Scientist: The target is the CI repressor from Acetobacteraceae: MAYTTYMTHDPLKDVIAKVGGVSELAKHLRITSQAVSQWKKIPLNRLIEVERITGIDRTRLRPELAHLFRREESQP

The starting antibody Fv, numbered sequentially along its heavy (HC) and light (LC) chains, is: VH: EVQLLESGGDLIQPGGSLRLSCAASGVTLSDYHMSWVRQAPGKGLEWVSIIWITGLTSYADSVKGRFTISRDNSKNTLYLQMHSLRAEDTAVYYCARTEKDFGMDVWGKGTTVTVSS VL: DIVMTQSPSFLSASVGDRVTITCRASQGIRYDLAWYQQKPGKAPKLLIQAASTLQSGVPSRFSGSGSGTEFTLTISSLQPEDFATYYCQQDFVRPLTFGQGTKVEIK

Backbone model:
């Protein structure tokens, strides 16, 4: 399954690569580069914004929380 | 129905300037990333520029400093302002809407720019 | 920049044939790859995104596979309307880059 392969990736590094760097991600989110540089993982309160900017599904951005997001797909 | 329609392509001398327009209907441009992609005669596709939903912009190295992508949300229109045109800028220019995972799912018909002495 | 290399550049096949086009990336791009079809005088049409996700309205004879650096587009039974040039495109990092194209001609 392609999904299992992506559980070992570093989603934050993938996001940073896609937008062109830490400074670029910070500009997109209207926060400081220092704030982004301190992240270990993409914060929960930024998941929707990052998904919109990058097109990377929130289940890939935070795979350890995917069970919470997949239930959302079955809602009305 | 989503439609993109480019205009502003012309024959121009090297060093000249043009502004391309891309009028959108059936879609609000500010909800999507929008790109310009060009294709030289008999050649492949080359990405030129993107404007992100956030309003930030990115450019291919070959056009950086010479081209400016922008949009006017009140007219629902995307622009490509081109300066210092060169013969190698000769191409059909397409505007395209970017979908989830950055595939370009809606394309205009293209507008032709010819840069020749 | 990530260089996308397609093979073959040209392909001649008969109606009904299984056709495979390969796209290689100069570095890993995960599954961030799209396939386009372009007929002469027309804009490109998106066939597949995310390496394997078939776009709505695209015939099921088209499929994509791969991840990382190597990807394939397959047409399981070539039809006369499939005469076109096919492009792969990575959407992993800027600048977005296309393969050089594969022209498919029907014998």
């Amino acid at each position: 399954m392609a999904y299992t392969t992506y559980m070992t990736h570093d989603p934050l590094k993938d996001v940073i690569a896609k937008v062109g760097g830490v400074s670029e991600l910070a500009k997109h989110l209207r926060i400081t580069s220092q704030a982004v540089s301190q992240w270990k993982k993409i914060p929960l309160n930024r998941l929707i914004e990052v998904e919109r900017i990058t097109g990377i599904d929130r289940t890939r951005l935070r795979p350890e929380l995917a069970h919470l997001f997949r239930r959302e797909e079955s809602q009305p | 129905e989503v439609q993109l329609l480019e205009s502003g392509g012309d024959l121009i001398q090297p060093g000249g300037s043009l502004r391309l327009s891309c009028a959108a209907s059936g879609v609000t441009l500010s909800d999507y990333h929008m790109s310009w992609v060009r294709q030289a005669p008999g050649k492949g596709l080359e990405w030129v520029s993107i404007i992100w939903i956030t309003g930030l912009t990115s450019y291919a190295d070959s056009v950086k400093g010479r081209f400016t992508i922008s949009r006017d949300n009140s007219k629902n229109t995307l622009y490509l302002q081109m300066h210092s045109l060169r013969a190698e800028d000769t191409a059909v220019y397409y505007c395209a809407r970017t979908e989830k995972d950055f595939g370009m799912d809606v394309w205009g018909k293209g507008t032709t720019v010819t840069v020749s002495s | 920049d990530i260089v996308m290399t397609q093979s073959p550049s040209f392909l001649s096949a008969s109606v009904g044939d299984r056709v495979t086009i390969t796209c290689r990336a100069s570095q890993g791009i995960r599954y961030d790859l799209a396939w386009y079809q372009q007929k002469p005088g027309k804009a490109p049409k998106l066939l597949i995104q995310a390496a394997s996700t078939l776009q709505s309205g695209v015939p099921s004879r088209f499929s994509g596979s791969g991840s990382g650096t190597e990807f394939t587009l397959t047409i399981s039974s070539l039809q006369p309307e499939d005469f076109a040039t096919y492009y792969c495109q990575q959407d992993f990092v800027r600048p977005l880059t296309f393969g050089q194209g594969t022209k498919v001609e029907i014998k």

All structures and outcomes here are computed, not measured.

Does LC Phe92 to Ile represent a predicted improvement in binding?

Colleague: No, it is neither better nor worse. Phe only grazes target Asp14, Ala17 and Lys18. Ile makes a backbone hydrogen bond with Lys18, but LC Tyr31 loses contact with target Tyr6. The starting design remains the baseline.

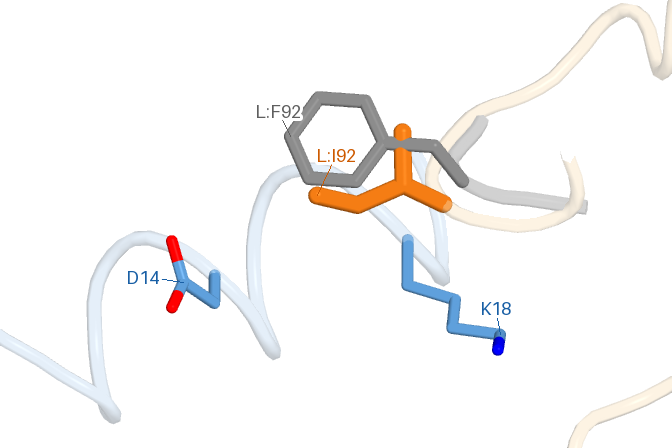
LC Phe92 (gray) to Ile (orange), with target Asp14 and Lys18 (blue). Dashes in these pictures mark polar contacts in a single prediction; the description keeps to bonds found in a majority of the models.

Scientist: If the binder carried HC Thr54 to Asn, would predicted binding get stronger?

Colleague: No, it would weaken. Thr hydrogen-bonds to target His28 and rests against both His28 and Ile53. The Asn variant cannot be placed reliably, so its contacts are unknown.

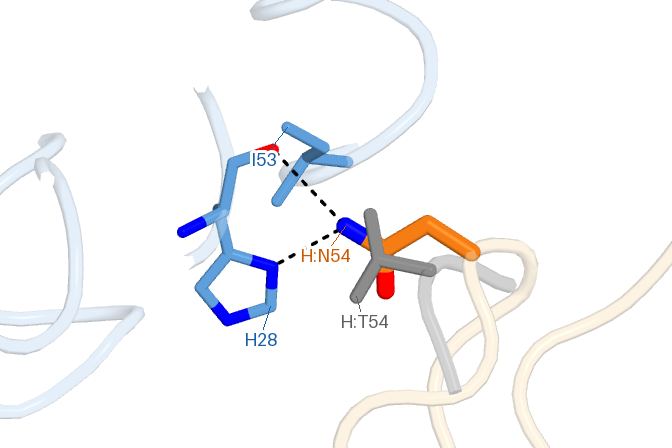
HC Thr54 to Asn, with target His28 and Ile53.

Scientist: Does HC Leu56 to Met make a better binder?

Colleague: No, it is predicted to be about the same. Both nonpolar side chains lie against target Lys27 and His28, although LC Arg94 loses its hydrogen bond to the backbone of target Val19.

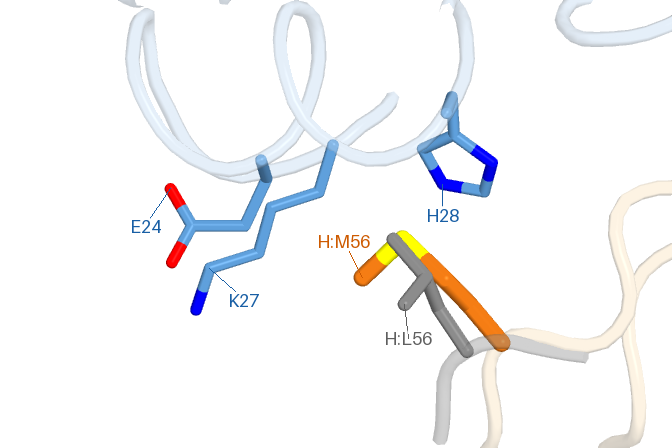
HC Leu56 to Met, with target Glu24, Lys27 and His28.

Scientist: True or false: relative to the baseline, HC Leu56 to Val would favor binding.

Colleague: True, in the prediction. Val keeps the contacts with target Lys27 and His28, and the same LC Arg94 bond disappears. The contacts don't explain the gain, though a shorter, branched side chain may fit more easily. Val56 joins the baseline.

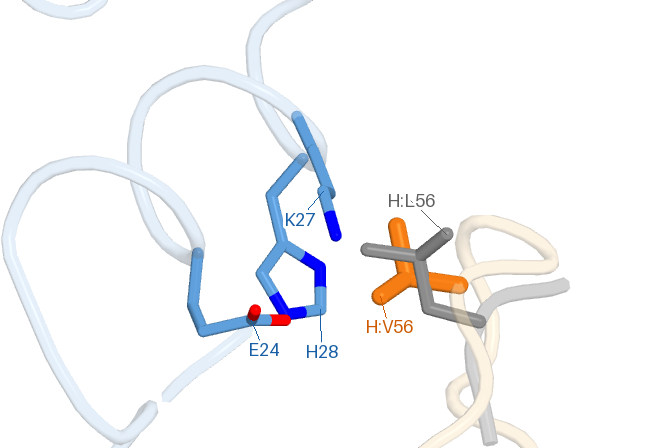
HC Leu56 to Val, with target Glu24, Lys27 and His28.

Scientist: Is LC Val93 to Leu an improvement?

Colleague: No, a predicted regression. Both residues touch target Ala17, so Leu adds bulk without finding another partner. Space may be limited there.

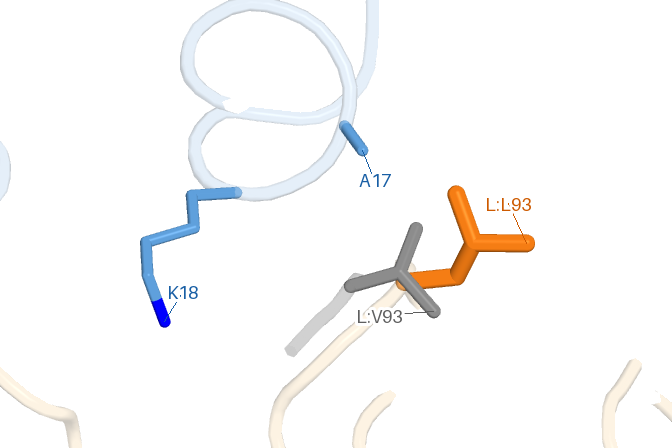
LC Val93 to Leu, with target Ala17 and Lys18.

Scientist: Would HC Thr54 to Val strengthen binding?

Colleague: No, modelled binding would weaken greatly, and the complex becomes uncertain. Val resembles Thr in shape but lacks the hydroxyl, which suggests that the hydrogen bond to target His28 matters.

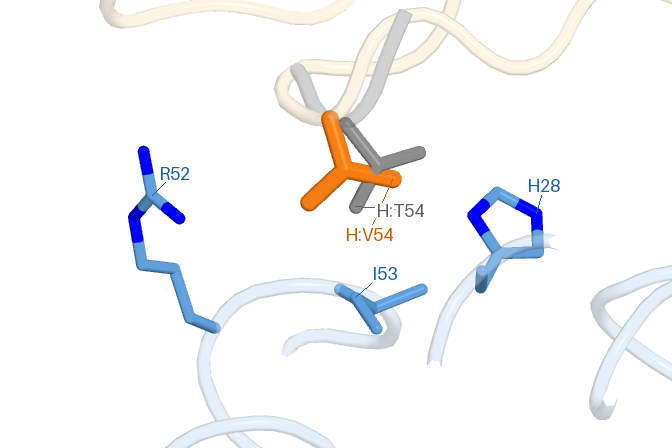
HC Thr54 to Val, overlaid on the earlier pose, with target His28, Arg52 and Ile53.

Scientist: Does LC Arg30 to Gly make this a better binder?

Colleague: No, a far worse one, by prediction. Arg lies against target Asp14 and forms a salt bridge with it. Gly offers neither charge nor reach and may loosen the loop. No dependable arrangement emerges for this variant.

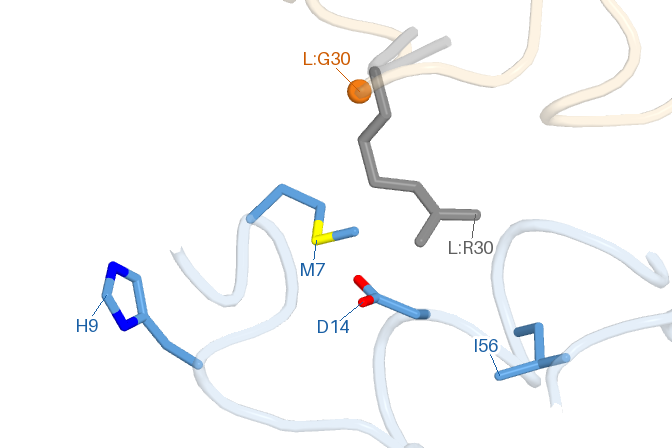
LC Arg30 to Gly, with target Met7, His9, Asp14 and Ile56.

Scientist: True or false: HC Thr54 to Tyr would favor binding.

Colleague: False; it is expected to disfavor it. Tyr still hydrogen-bonds to target His28, but the binder sits differently, with the ring against target Lys18, Val19 and Ile53. The bond alone seems insufficient, and Thr's small size probably counts too.

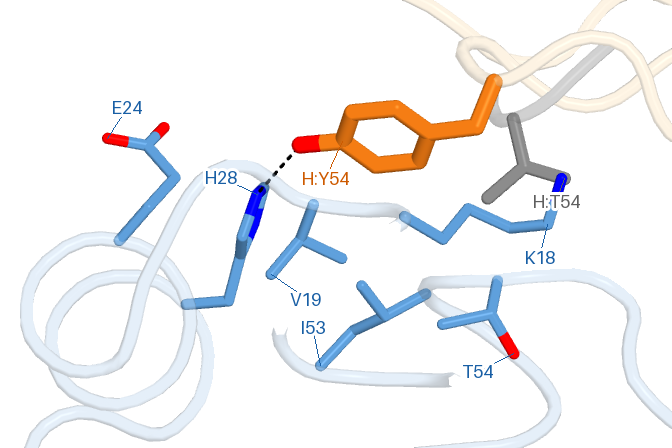
HC Thr54 to Tyr, with the old binder overlaid on the new pose near target Lys18, Val19, His28 and Ile53.

Scientist: Does HC Val56 to Gln improve binding?

Colleague: No, this step is a computed regression. Gln still meets target Lys27 and His28, while LC Arg94 regains its bond to target Val19 and loses contact with Gly20. A longer, polar side chain may suit this spot less well.

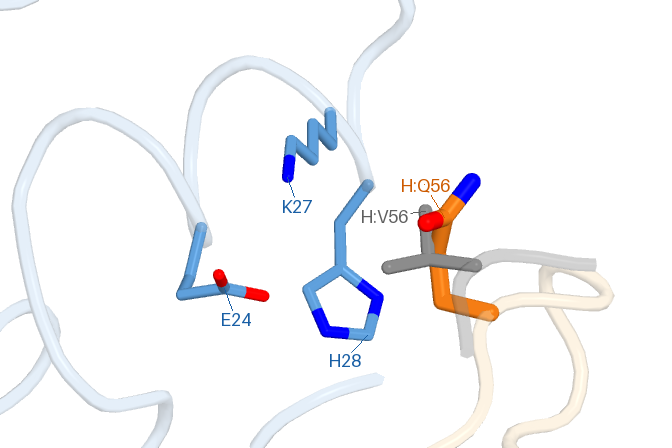
HC Val56 to Gln, with target Glu24, Lys27 and His28.

Scientist: With HC Val56 to Asn, would binding get stronger?

Colleague: No, it is predicted to weaken. Asn keeps target His28 but loses Lys27, and LC Val93 and Arg94 lose their contacts with target Ala17 and Gly20, respectively. Being small is apparently not enough at this position.

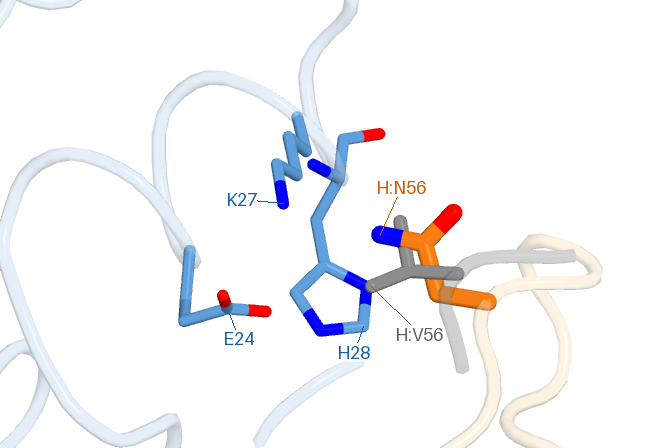
HC Val56 to Asn, with target Glu24, Lys27 and His28.

Scientist: Does HC Trp52 to Phe make a better binder?

Colleague: No, the prediction is much worse. Trp spans target Val19, His28 and Ile53. The Phe variant has no trustworthy placement, perhaps because its smaller ring cannot cover that largely nonpolar patch.

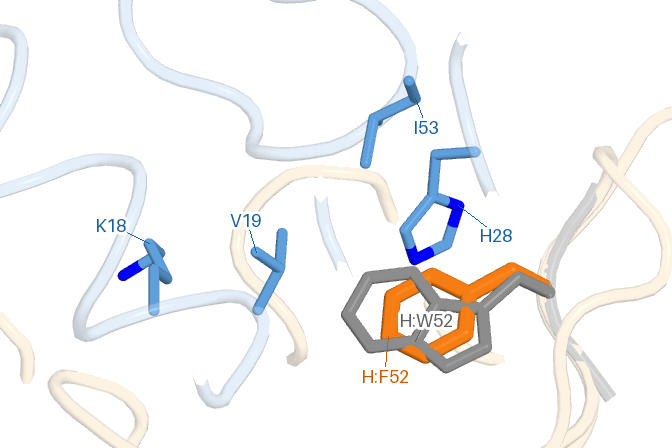
HC Trp52 to Phe, with target Lys18, Val19, His28 and Ile53.

Scientist: True or false: HC Trp52 to Leu would favor binding.

Colleague: False; it strongly disfavors predicted binding, again leaving the geometry unresolved. Leu is hydrophobic too, so the patch seems to need Trp's broad, flat surface.

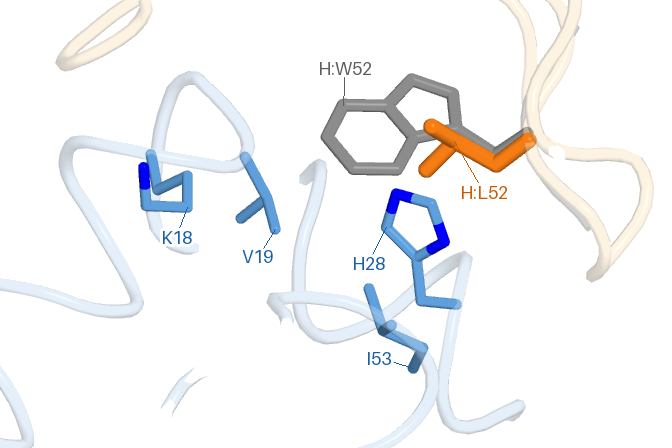
HC Trp52 to Leu, overlaid on the earlier pose, with target Lys18, Val19, His28 and Ile53.

Scientist: Does HC Val56 to Asp represent an improvement?

Colleague: No, a large predicted regression, with no reliable structure. Target Lys27 might look like a partner for Asp, but lysine also has a long hydrocarbon stem. Replacing Val's contact with a partly buried charge could be costly.

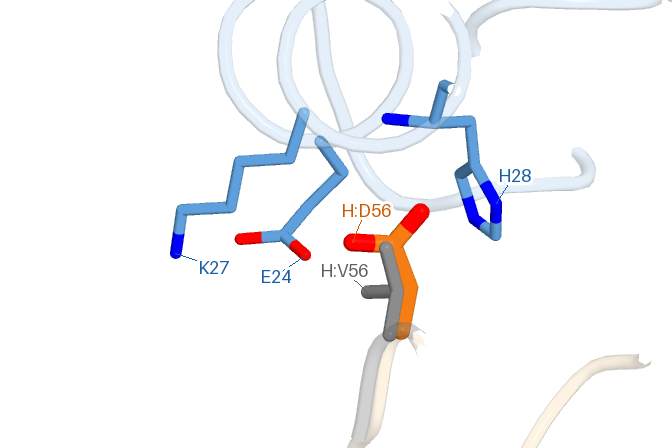
HC Val56 to Asp, overlaid on the earlier pose, with target Glu24, Lys27 and His28.

Scientist: If the binder carried LC Arg30 to Thr, would it bind more strongly?

Colleague: No, computed binding would weaken. Thr only brushes target Met7 and Asp14, and the salt bridge is gone. Elsewhere, LC Arg94 leaves target Gly20. New hydrogen bonds from the HC Asp31 backbone to target Arg52 and from LC Tyr31 to target Arg60 apparently don't compensate.

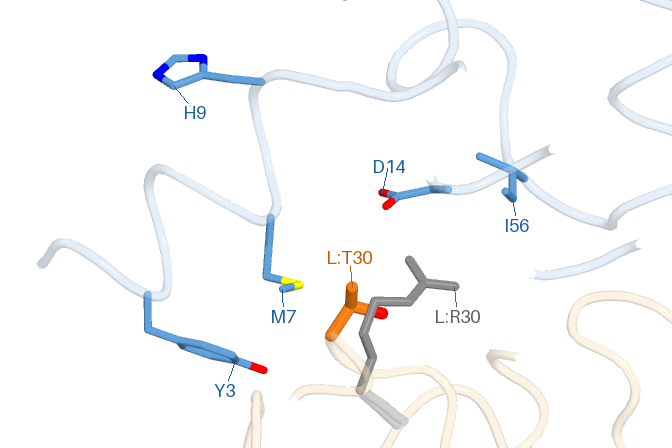
LC Arg30 to Thr, with target Met7, His9 and Asp14.

Scientist: Does HC Asp101 to Arg make a better binder?

Colleague: Yes, it is predicted to. In the baseline, Asp hardly reaches target Gly55, whereas Arg forms a salt bridge with target Glu51. Target Arg60 also gains contacts with LC Arg30 and Tyr31 and a salt bridge with LC Asp32, though LC Arg94 leaves target Gly20. Better charge pairing plausibly explains the gain, and the mutation is carried forward.

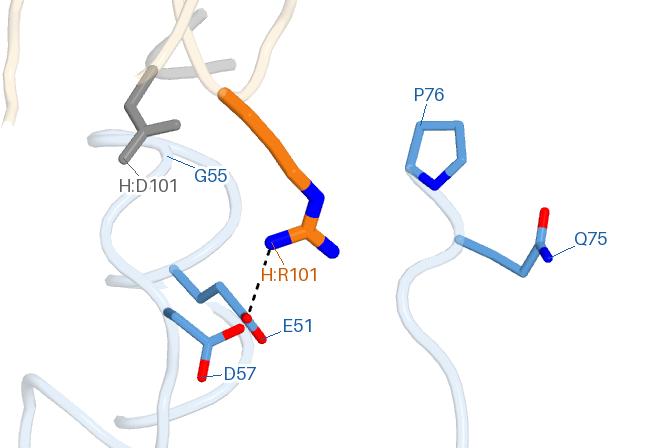
HC Asp101 to Arg, with the old binder overlaid on the new pose near target Glu51, Gly55 and Asp57.

Scientist: True or false: relative to this baseline, HC Val56 to Tyr would favor binding.

Colleague: False; modelled binding falls sharply. Tyr still touches target Lys27 and His28, but LC Asp91 loses its salt bridge with target Lys18. The bulky ring may disturb how the rest of the interface sits.

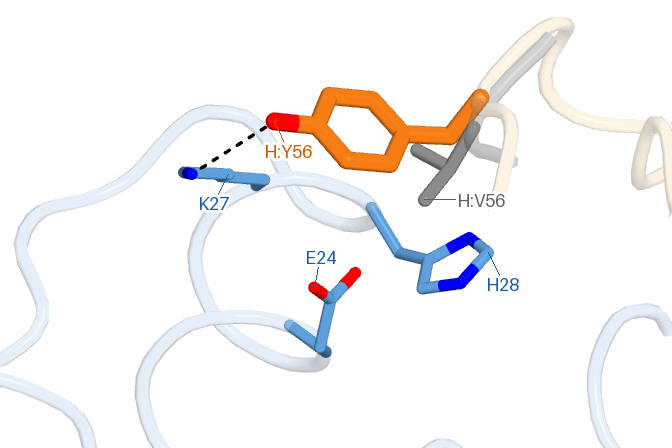
HC Val56 to Tyr, with target Glu24, Lys27 and His28.

Scientist: Is HC Ile53 to Leu an improvement?

Colleague: No, predicted binding is about the same. Either isomer rests against target Arg52, so the exact branching seems unimportant. The baseline keeps Ile.

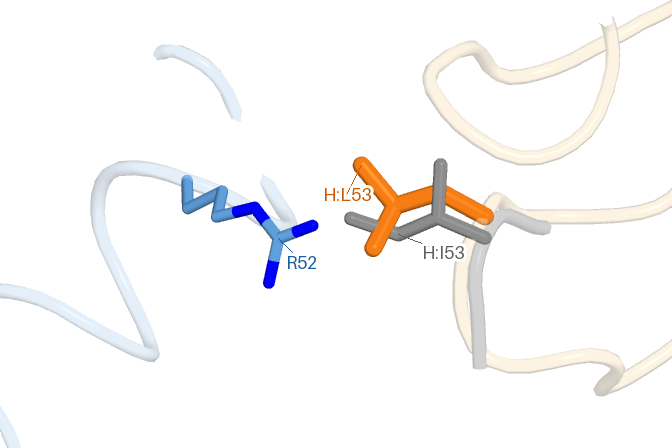
HC Ile53 to Leu, with target Arg52.

Scientist: Would LC Val93 to Ala strengthen binding?

Colleague: Yes, it is expected to, and the mutation is kept. Ala retains the contact with target Ala17, while LC Phe92 gains a backbone hydrogen bond with target Lys18 and LC Arg94 returns to target Gly20. Given Leu's result here, less bulk probably lets the loop settle closer.

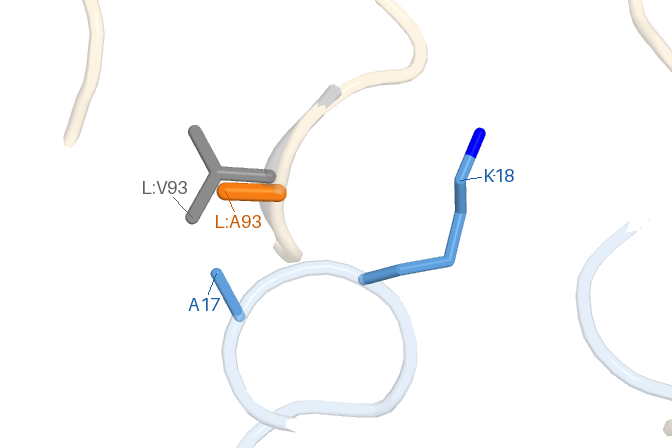
LC Val93 to Ala, with target Ala17 and Lys18.

Scientist: Which design is best overall?

Colleague: The one combining HC Leu56 to Val, HC Asp101 to Arg and LC Val93 to Ala. Its predicted binding is far better than the starting design's, with moderate confidence in the interface.

Its sequence is: VH: EVQLLESGGDLIQPGGSLRLSCAASGVTLSDYHMSWVRQAPGKGLEWVSIIWITGVTSYADSVKGRFTISRDNSKNTLYLQMHSLRAEDTAVYYCARTEKRFGMDVWGKGTTVTVSS VL: DIVMTQSPSFLSASVGDRVTITCRASQGIRYDLAWYQQKPGKAPKLLIQAASTLQSGVPSRFSGSGSGTEFTLTISSLQPEDFATYYCQQDFARPLTFGQGTKVEIK

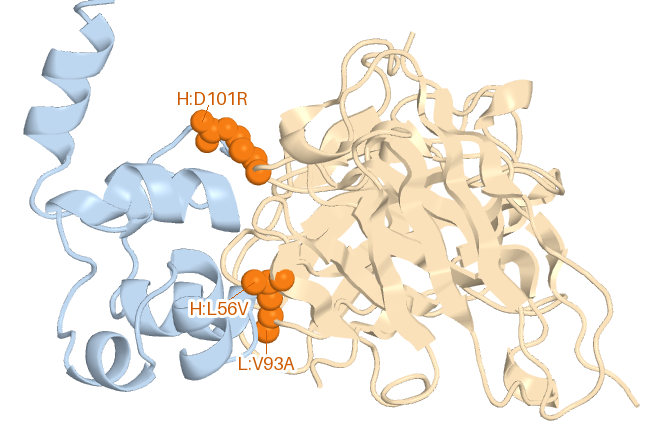
The final complex, with the target pale blue, the binder pale orange and the mutated side chains as orange spheres.

Scientist: What does this target want from a binder?

Colleague: Around target Val19, Lys27, His28 and Ile53, the predictions favor a broad Trp at HC 52, a small hydrogen-bonding Thr at HC 54 and a compact, nonpolar Val at HC 56. Either Ile or Leu serves at HC 53.

They also favor Arg at LC 30 for target Asp14, and a small Ala at LC 93 against target Ala17. Arg is preferred over Asp at HC 101, although its bridge to target Glu51 is not among the final design's contacts. LC Asp32 and Asp91 pair with target Lys18, but no step tests them.

The predictions argue against shrinking HC Trp52, replacing HC Thr54 or LC Arg30, enlarging LC 93, or putting polar, acidic or bulky aromatic side chains at HC 56.